Q: The target is a DUF1617 family protein, with this sequence: MIKLQNKELKDVAVFLKKLPLNGKKSVHRMRIVKVLEEQNKKLGEEELELLKEYVETNEKGEFVHESGNLKFKGDVKEFKKQQEDLYNEYFVLDDTNLESALKTLEEVVNDYNKELSEKDAEAHFTLVEAFENEGE

The starting minibinder has this sequence: SAREALREEVEDMLNSPLVEKLFVKALEEDNDEEFLEIFKLFTKDDELEEKVSPKEIVEVIKEVVREELKQ

Predicted structure:
């Protein structure tokens, strides 16, 4: 079982999708990518619901604007703090159905030895650390 | 540079699926004012607006969003 912060999910998924893998490794990598993308979608939905608590909505659920800006009915600073807290929370990959895919991914990540862009290097390091801290 | 810092901030903002959706909608509607509204609401770096013009902020956001859509 590994865990990632919600703010890391997109860059990790993008990095994993770019890996030139075939056969079983490609299938296993894509299972993990899909799980990360599904969680990212849930985050967007939760973030939207959070914003609705702070911004005025009309009867159709659309955001109300005042002079070209969102009409806040609550504290903008409180919204930003809760949004930050949401993205600092951990997403845990502990599904038994992912066990073999995570084992494959650990091998791929730990054996990776090609040059990485700055963003991909950060995503790779995040994954290495996640596997080193597995079970914590 | 201020432009590089702006680009990094926008890339970080796009880690949020909500922000990405809002920027994509603004791009599809060709609505420059909406880009700036979203940026002002979600930015963590309040000082960037003092260092970079609103026009350049919108240009960088569009550039980064278009790159994201190509991936």
């Amino acid at each position: 079982m590994i865990k990632l912060q919600n703010k890391e999910l997109k860059d990790v998924a993008v990095f994993l999708k770019k890996l030139p893998l075939n056969g079983k490794k490609s299938v296993h990598r894509m299972r993990i990518v899909k799980v990360l993308e599904e969680q990212n979608k849930k985050l967007g939905e939760e973030e939207l619901e959070l914003l609705k608590e702070y911004v005025e909505t009309n009867e159709k659920g659309e955001f109300v604007h005042e002079s070209g800006n969102l009409k806040f009915k609550g504290d903008v600073k409180e919204f930003k703090k809760q949004q930050e807290d949401l993205y600092n929370e951990y997403f845990v990959l502990d599904d038994t159905n992912l066990e073999s895919a995570l084992k494959t991914l650990e091998e791929v990540v730990n054996d990776y030895n090609k040059e990485l862009s700055e963003k991909d290097a950060e995503a790779h390091f995040t994954l290495v650390e996640a596997f080193e801290n597995e079970g914590e | 540079s201020a432009r590089e810092a702006l680009r990094e901030e926008v890339e970080d903002m796009l880690n949020s699926p909500l922000v990405e959706k809002l920027f994509v909608k603004a791009l599809e509607e060709d609505n420059d004012e909406e880009f700036l509204e979203i940026f002002k609401l979600f930015t963590k770096d309040d000082e960037l607006e003092e260092k970079v013009s609103p026009k350049e902020i919108v240009e960088v956001i569009k550039e980064v969003v278009r790159e994201e859509l190509k991936q």

A: All structures and outcomes discussed here are computed predictions, not measurements, and real binding may differ.

Q: Is the binder edit Leu18Ile predicted to strengthen or weaken the complex with the target?

A: To weaken it. Leu18, in the binder's second helix, rests against the target's Glu47, Leu48 and Leu51. With isoleucine, the binder cannot be placed reliably on the target. The two side chains are equal in size, so branching nearer the backbone may be the problem. The starting design remains the baseline, the best design so far.

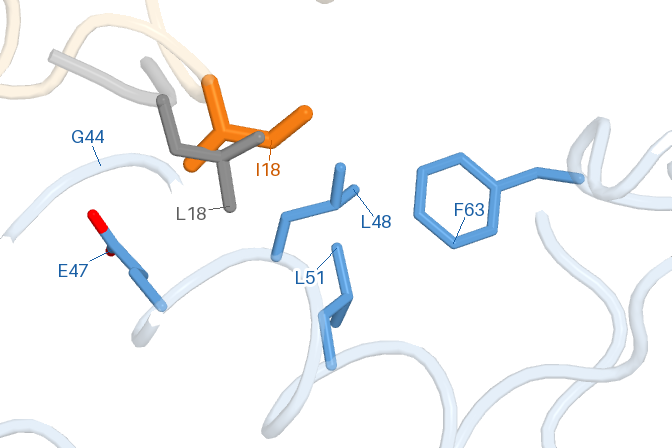
Leu18Ile, with the old side chain in gray, the new one in orange, and target residues including Glu47, Leu48 and Leu51 in blue. Each close-up shows one of several predicted models, with close polar atoms joined by dashes; some don't hold up in repeat predictions, and the text doesn't count them.

Q: Does Glu68Arg give the target a stronger predicted partner than the baseline?

A: No, an equivalent one, so the edit is not kept. Glu68, in the binder's fifth helix, forms a salt bridge with the target's Lys10, which the like-charged arginine only grazes. Binder Leu14 also loses its backbone hydrogen bond to Lys10. New contacts with the target's Phe79 and Lys80 may compensate.

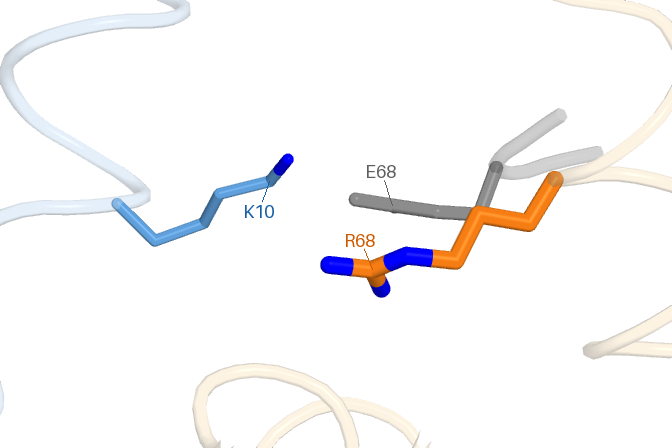
Glu68Arg beside the target's Lys10.

Q: Might the Pro17Gly candidate be expected to bind the target more poorly?

A: No; predicted binding is similar, and the baseline stands. In the binder's second helix, the proline ring lies against the target's Asn40, Gly44 and Tyr87. Glycine gives up that packing, but its backbone hydrogen-bonds to the target's Glu47 and Tyr87, apparently an even trade.

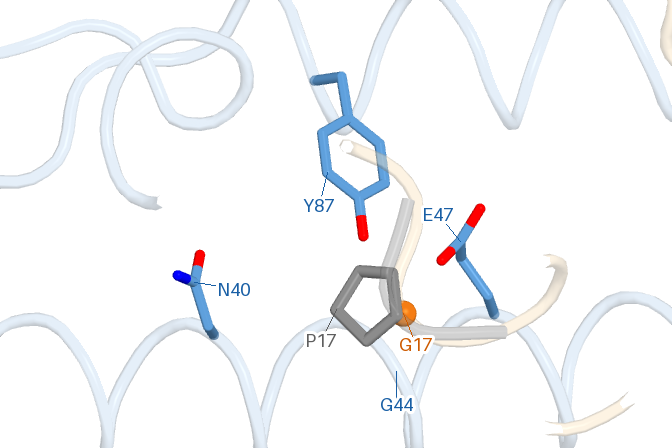
Pro17Gly with the target's Asn40, Gly44, Glu47 and Tyr87.

Q: Is the Glu68His candidate predicted to bind more strongly?

A: No, it is predicted to bind more weakly, and it is dropped. A mostly neutral histidine replaces the charge that pairs with the target's Lys10, and no dependable bound arrangement emerges. Arginine gives up the same salt bridge without a penalty, so that loss alone does not explain the result.

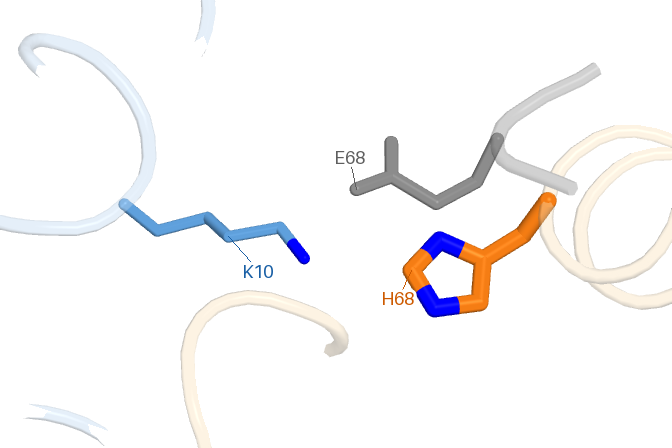
Glu68His near the target's Lys10.

Q: Does Leu18Tyr strengthen or weaken the modelled complex?

A: It weakens it, so leucine stays. Where leucine fits against the target's Glu47, Leu48 and Leu51, tyrosine leaves the binder's placement uncertain. Taken with isoleucine, this suggests a site sensitive to shape, where a long, hydroxyl-tipped ring is hard to accommodate.

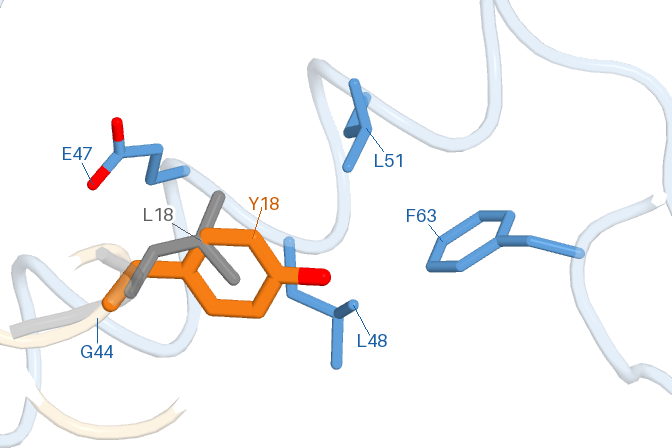
Leu18Tyr among the target's Glu47, Leu48, Leu51 and Phe63.

Q: Could you check whether Glu33Arg is expected to give the target a stronger partner?

A: Yes, a far stronger one in the prediction, and it becomes the baseline. Glu33, in the binder's third helix, has no lasting contact with the target. Arginine reaches the target's loop at Gly68, lying against it and hydrogen-bonding to its backbone. A long side chain rich in hydrogen-bond donors plausibly suits such exposed backbone.

Other contacts rearrange too. Binder Leu41 gains packing against the target's Leu51 and Phe79, and a backbone bond to the target's Lys80 passes from binder Leu41 to Lys40. Binder Leu18 and Phe42 let go of the target's Leu51 and Gln83, respectively.

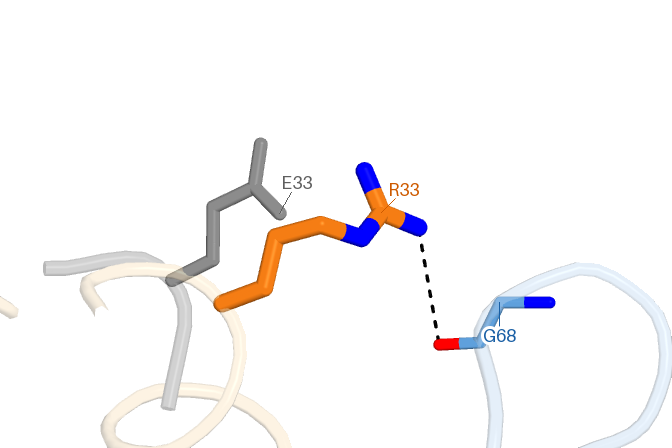
Glu33Arg with the target's Gly68.

Q: On this baseline, might Leu18Thr be expected to bind more poorly?

A: Yes, poorer binding is expected, and the edit is set aside. Leucine now touches the target's Glu47 and Leu48. Threonine keeps the Glu47 contact and hydrogen-bonds to the backbone of the target's Gly44, but loses Leu48. That bond and gains elsewhere, including a salt bridge from binder Lys25 to the target's Glu62, seem not to replace leucine's nonpolar reach.

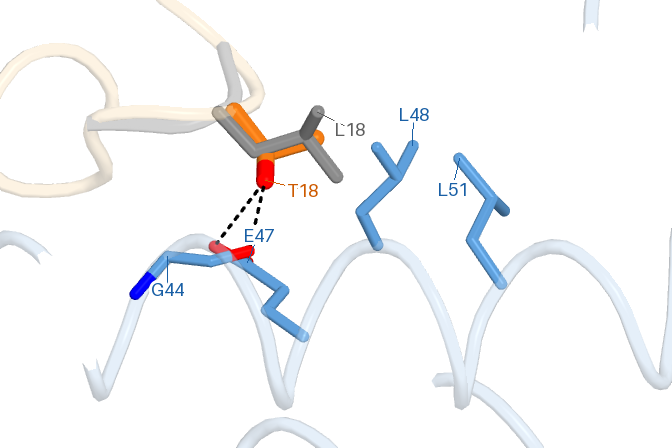
Leu18Thr with the target's Gly44, Glu47, Leu48 and Leu51.

Q: Is the Glu20Phe candidate predicted to bind more strongly?

A: No, more weakly, so it is not kept. Glu20, in the binder's second helix, only brushes the target's Lys10, and phenylalanine finds no consistent partner. Contacts shift elsewhere, and binder Arg33 loses its bond to the target's Gly68. The cost may be indirect, with the ring burying nothing against the target in return.

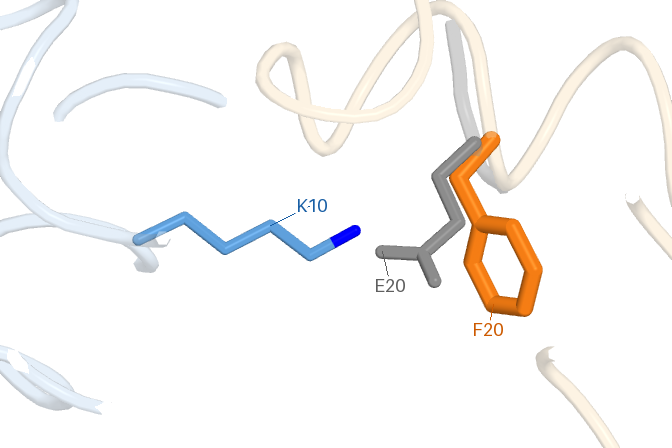
Glu20Phe and the target's Lys10.

Q: Does Phe42Asp strengthen or weaken the predicted complex?

A: It weakens it greatly, and the baseline holds. Phe42, in the binder's third helix, sits against the target's Phe79. With aspartate, there is no trustworthy placement for the binder. A short, charged side chain is probably a poor substitute against an aromatic surface, where it would shed water without gaining a partner.

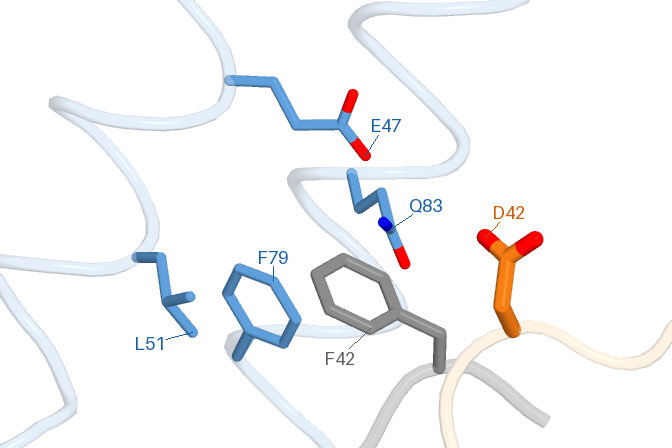
Phe42Asp with the target's Glu47, Leu51, Phe79 and Gln83.

Q: With binder Arg33 now present, does Leu18Ile give the target a stronger predicted partner?

A: No, a weaker one again, so leucine remains. This time the binder docks, and isoleucine touches the target's Glu47 and Leu48 just as leucine does, with some added packing elsewhere. The contacts do not explain the decline, though a subtle mismatch in shape would fit the other edits here.

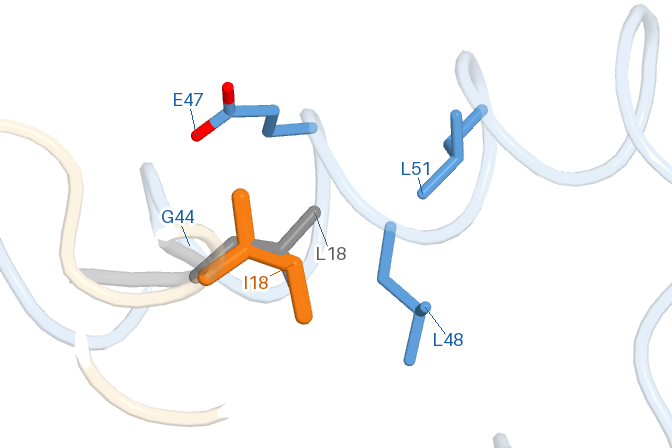
Leu18Ile beside the target's Gly44, Glu47, Leu48 and Leu51.

Q: Might the Pro17Val candidate be expected to bind more poorly?

A: Yes, weaker binding is expected, and proline stays. Valine keeps proline's contacts with the target's Asn40 and Gly44 and adds backbone bonds to Glu47 and Tyr87. Among other shifts, however, binder Arg33 loses its bond to the target's Gly68, and binder Leu41 leaves the target's Leu51. Since glycine is tolerated in the starting design, valine's branched bulk may matter more than the missing ring.

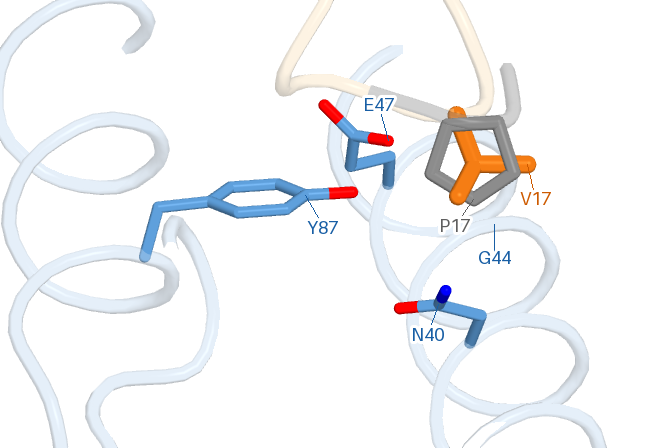
Pro17Val with the target's Asn40, Gly44, Glu47 and Tyr87.

Q: Is Leu41Phe predicted to make binding stronger?

A: No, far weaker, and it is discarded. Leu41, in the binder's third helix, nestles against the target's Leu51 and Phe79. With phenylalanine, the prediction cannot settle on a bound arrangement. Both residues are hydrophobic, so the larger, rigid ring probably lacks room.

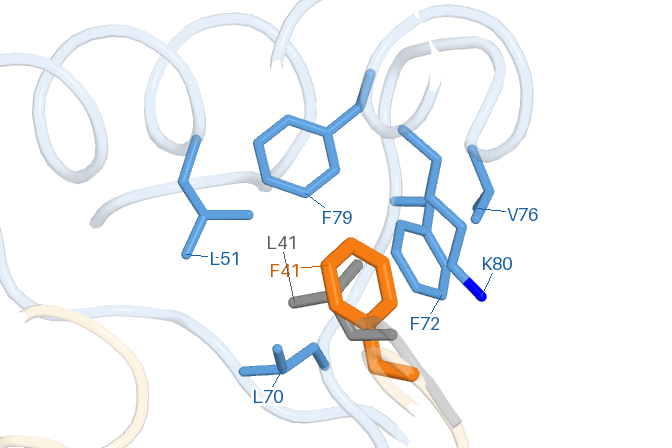
Leu41Phe among the target's Leu51, Leu70, Phe72 and Phe79.

Q: Does Arg33Lys strengthen or weaken the computed complex?

A: It weakens it sharply, so arginine is retained. Lysine keeps the positive charge but holds neither the packing nor the hydrogen bond at the target's Gly68, and several other contacts revert to their starting pattern. Charge alone seems insufficient; arginine's reach and its flat, hydrogen-bonding tip probably matter.

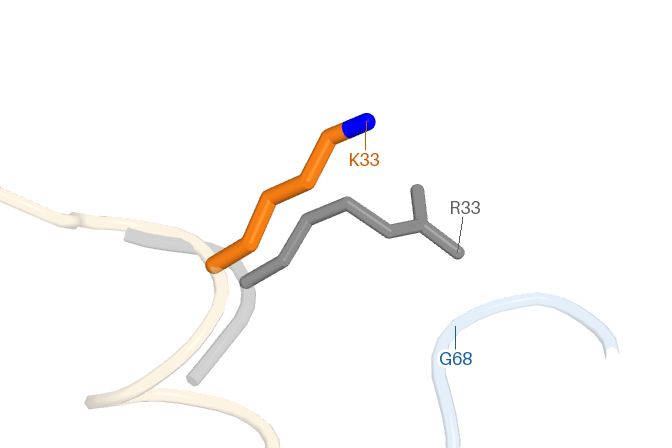
Arg33Lys near the target's Gly68.

Q: Could you check whether Lys44Asp makes a stronger predicted partner than the baseline?

A: It makes a much weaker one and is left out. Lys44, in a binder loop, lies against the target's Glu84, whereas aspartate makes no stable contact. A negative charge near that glutamate is plausibly repelled. The wider interface also shifts, with binder Arg33 and Lys40 losing their bonds to the target's Gly68 and Lys80.

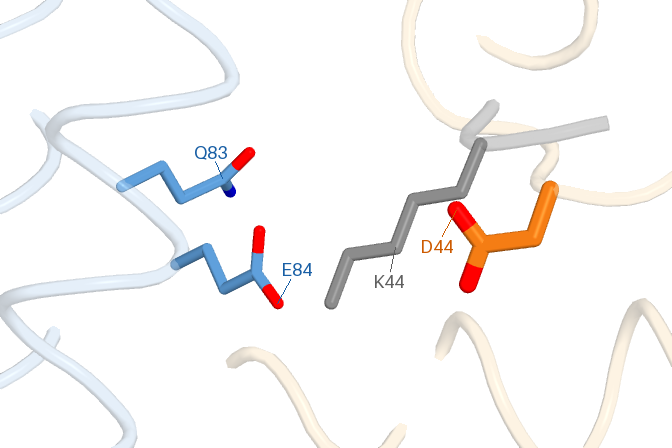
Lys44Asp with the target's Gln83 and Glu84.

Q: Might the Glu37Ala candidate be expected to bind more poorly?

A: No; it is expected to bind better, and the edit joins Glu33Arg in the baseline. Glu37, in the binder's third helix, hydrogen-bonds to the target's His65. Alanine instead tucks against the target's Asn69 and Leu70, and the binder shifts position. A small nonpolar side chain may let the helix sit more snugly against this loop.

The binder's second helix gains contacts with the target's Leu43, Glu47 and Leu48, while binder Ser16, Arg33 and Lys40 lose their bonds to the target's Glu47, Gly68 and Lys80. The Gly68 bond therefore seems dispensable in this arrangement.

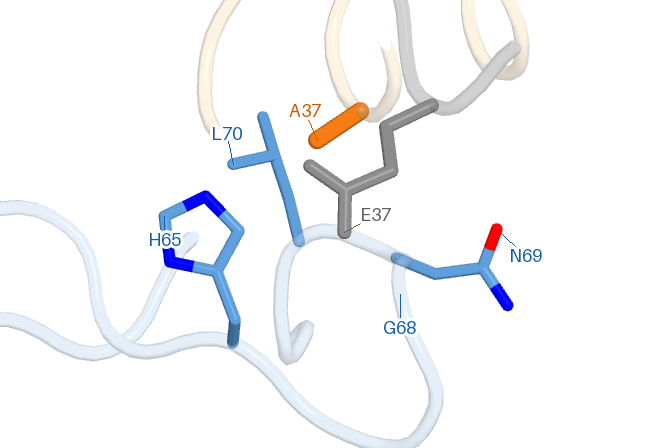
Glu37Ala with the target's His65, Gly68, Asn69 and Leu70.

Q: Is the Lys40Asn candidate predicted to bind more strongly?

A: No, it appears comparable, and it is not carried forward. Lys40, in the binder's third helix, skims the target's Ser67, Gly68 and Asn69. Asparagine's amide forms a hydrogen bond with Asn69, but binder Lys21 comes away from the target's Leu48, perhaps cancelling the gain.

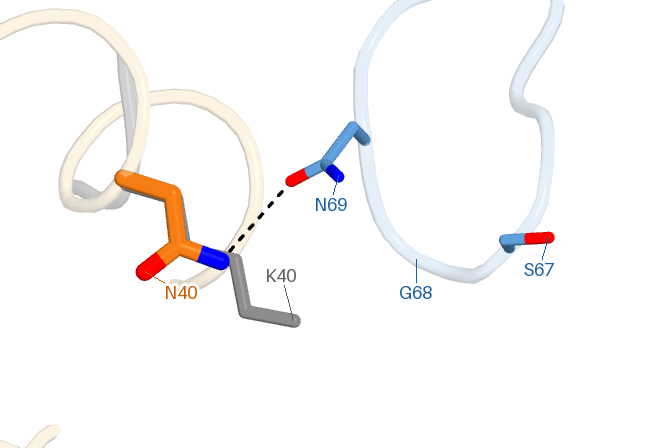
Lys40Asn beside the target's Ser67, Gly68 and Asn69.

Q: Does Ser16Gln strengthen or weaken the modelled complex?

A: It strengthens it, and this candidate becomes the baseline. Ser16, in the loop before the binder's second helix, hydrogen-bonds to the target's Tyr87. Glutamine lies against that ring and bonds to the target's Gln83 instead. Its extra length seems to allow packing and a polar contact together, even though binder Lys21 loses touch with the target's Leu48.

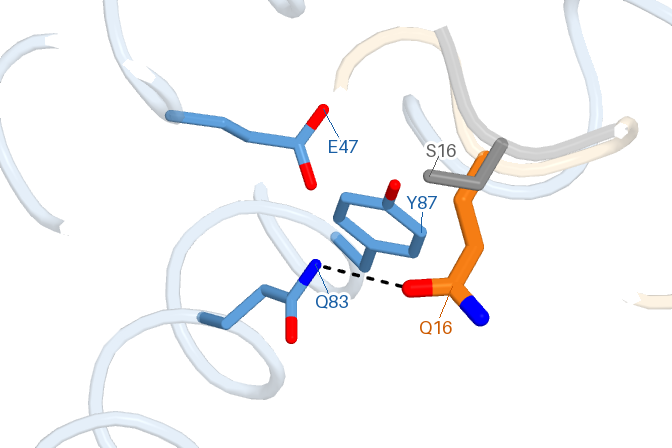
Ser16Gln with the target's Glu47, Gln83 and Tyr87.

Q: Does Leu22Trp give the target a stronger partner in the predictions?

A: No, a far weaker one, so the baseline is unchanged. Leu22, in the binder's second helix, sits just within reach of the target's Leu48, Leu51 and Phe63. Tryptophan presses against Leu51, Phe63 and Leu70, but binder Leu18 loses the target's Leu51, and binder Lys21 loses the target's Gly44 and Glu45. The bulky ring may win its contacts by displacing its neighbors.

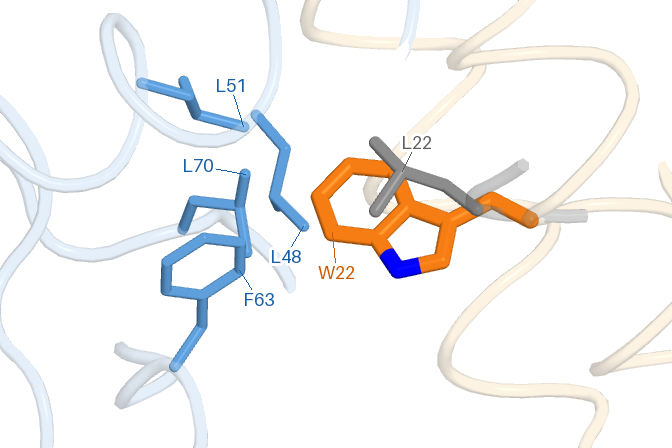
Leu22Trp among the target's Leu48, Leu51, Phe63 and Leu70.

Q: Might the binder edit Lys51Ile be expected to make binding poorer?

A: No; predicted binding is similar, and the edit is not adopted. At this position in the binder's fourth helix, neither lysine nor isoleucine keeps any contact with the target, which probably explains why the change in chemistry matters so little.

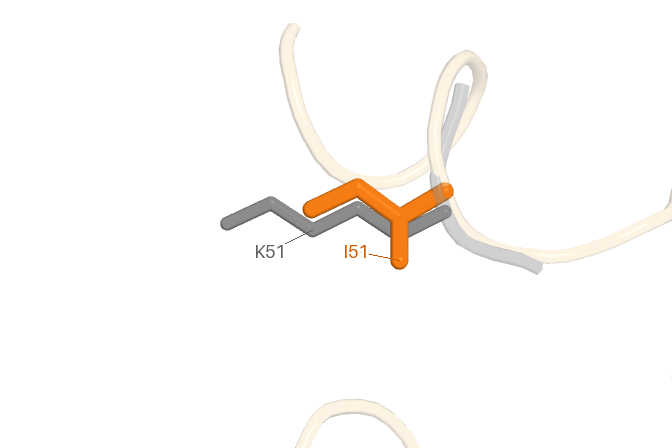
Lys51Ile, with no target residue close enough to be drawn.

Q: Which design is the best overall?

A: The one carrying Ser16Gln, Glu33Arg and Glu37Ala. It is predicted to bind far better than the starting design, and its interface is modelled with confidence.

Its sequence is: SAREALREEVEDMLNQPLVEKLFVKALEEDNDREFLAIFKLFTKDDELEEKVSPKEIVEVIKEVVREELKQ

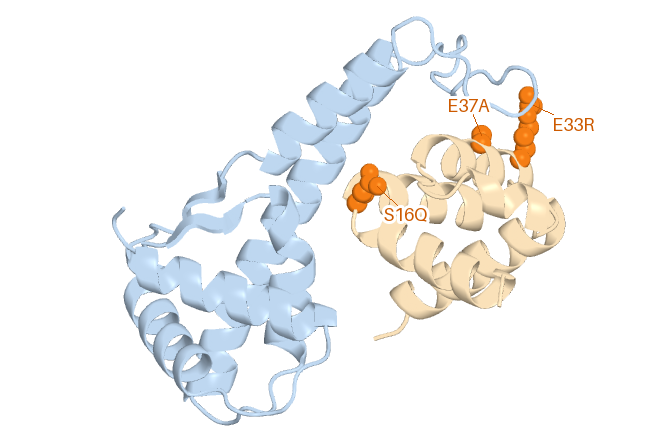
The whole final complex, with the target in pale blue, the binder in pale orange, and the side chains from Ser16Gln, Glu33Arg and Glu37Ala as orange spheres.

Q: What does this target want from a binder?

A: The predictions favor closely fitted nonpolar side chains at the core: binder Leu18 against the target's Glu47, Leu48 and Leu51, binder Leu41 against its Phe72 and Lys80, and binder Phe42 against its Phe79. Binder Pro17 covers the target's Asn40, Leu43 and Gly44, although glycine does about as well in the starting design.

Facing the target's loop, they favor a small alanine at binder position 37, against Asn69 and Leu70, and arginine at 33, which ends up resting on the target's His65. Glutamine suits position 16, reaching the target's Gln83 and Tyr87, and lysine suits position 44, near the target's Glu84. Binder Glu68 pairs with the target's Lys10; arginine is tolerated there, but histidine is not.

On the binder, they disfavor isoleucine, threonine or tyrosine at 18, valine at 17, bulky rings at 20, 22 and 41, aspartate at 42 or 44, and lysine at 33. Across this interface, the predictions appear to favor precise fit over added bulk, and even a chemically conservative edit can spoil that fit.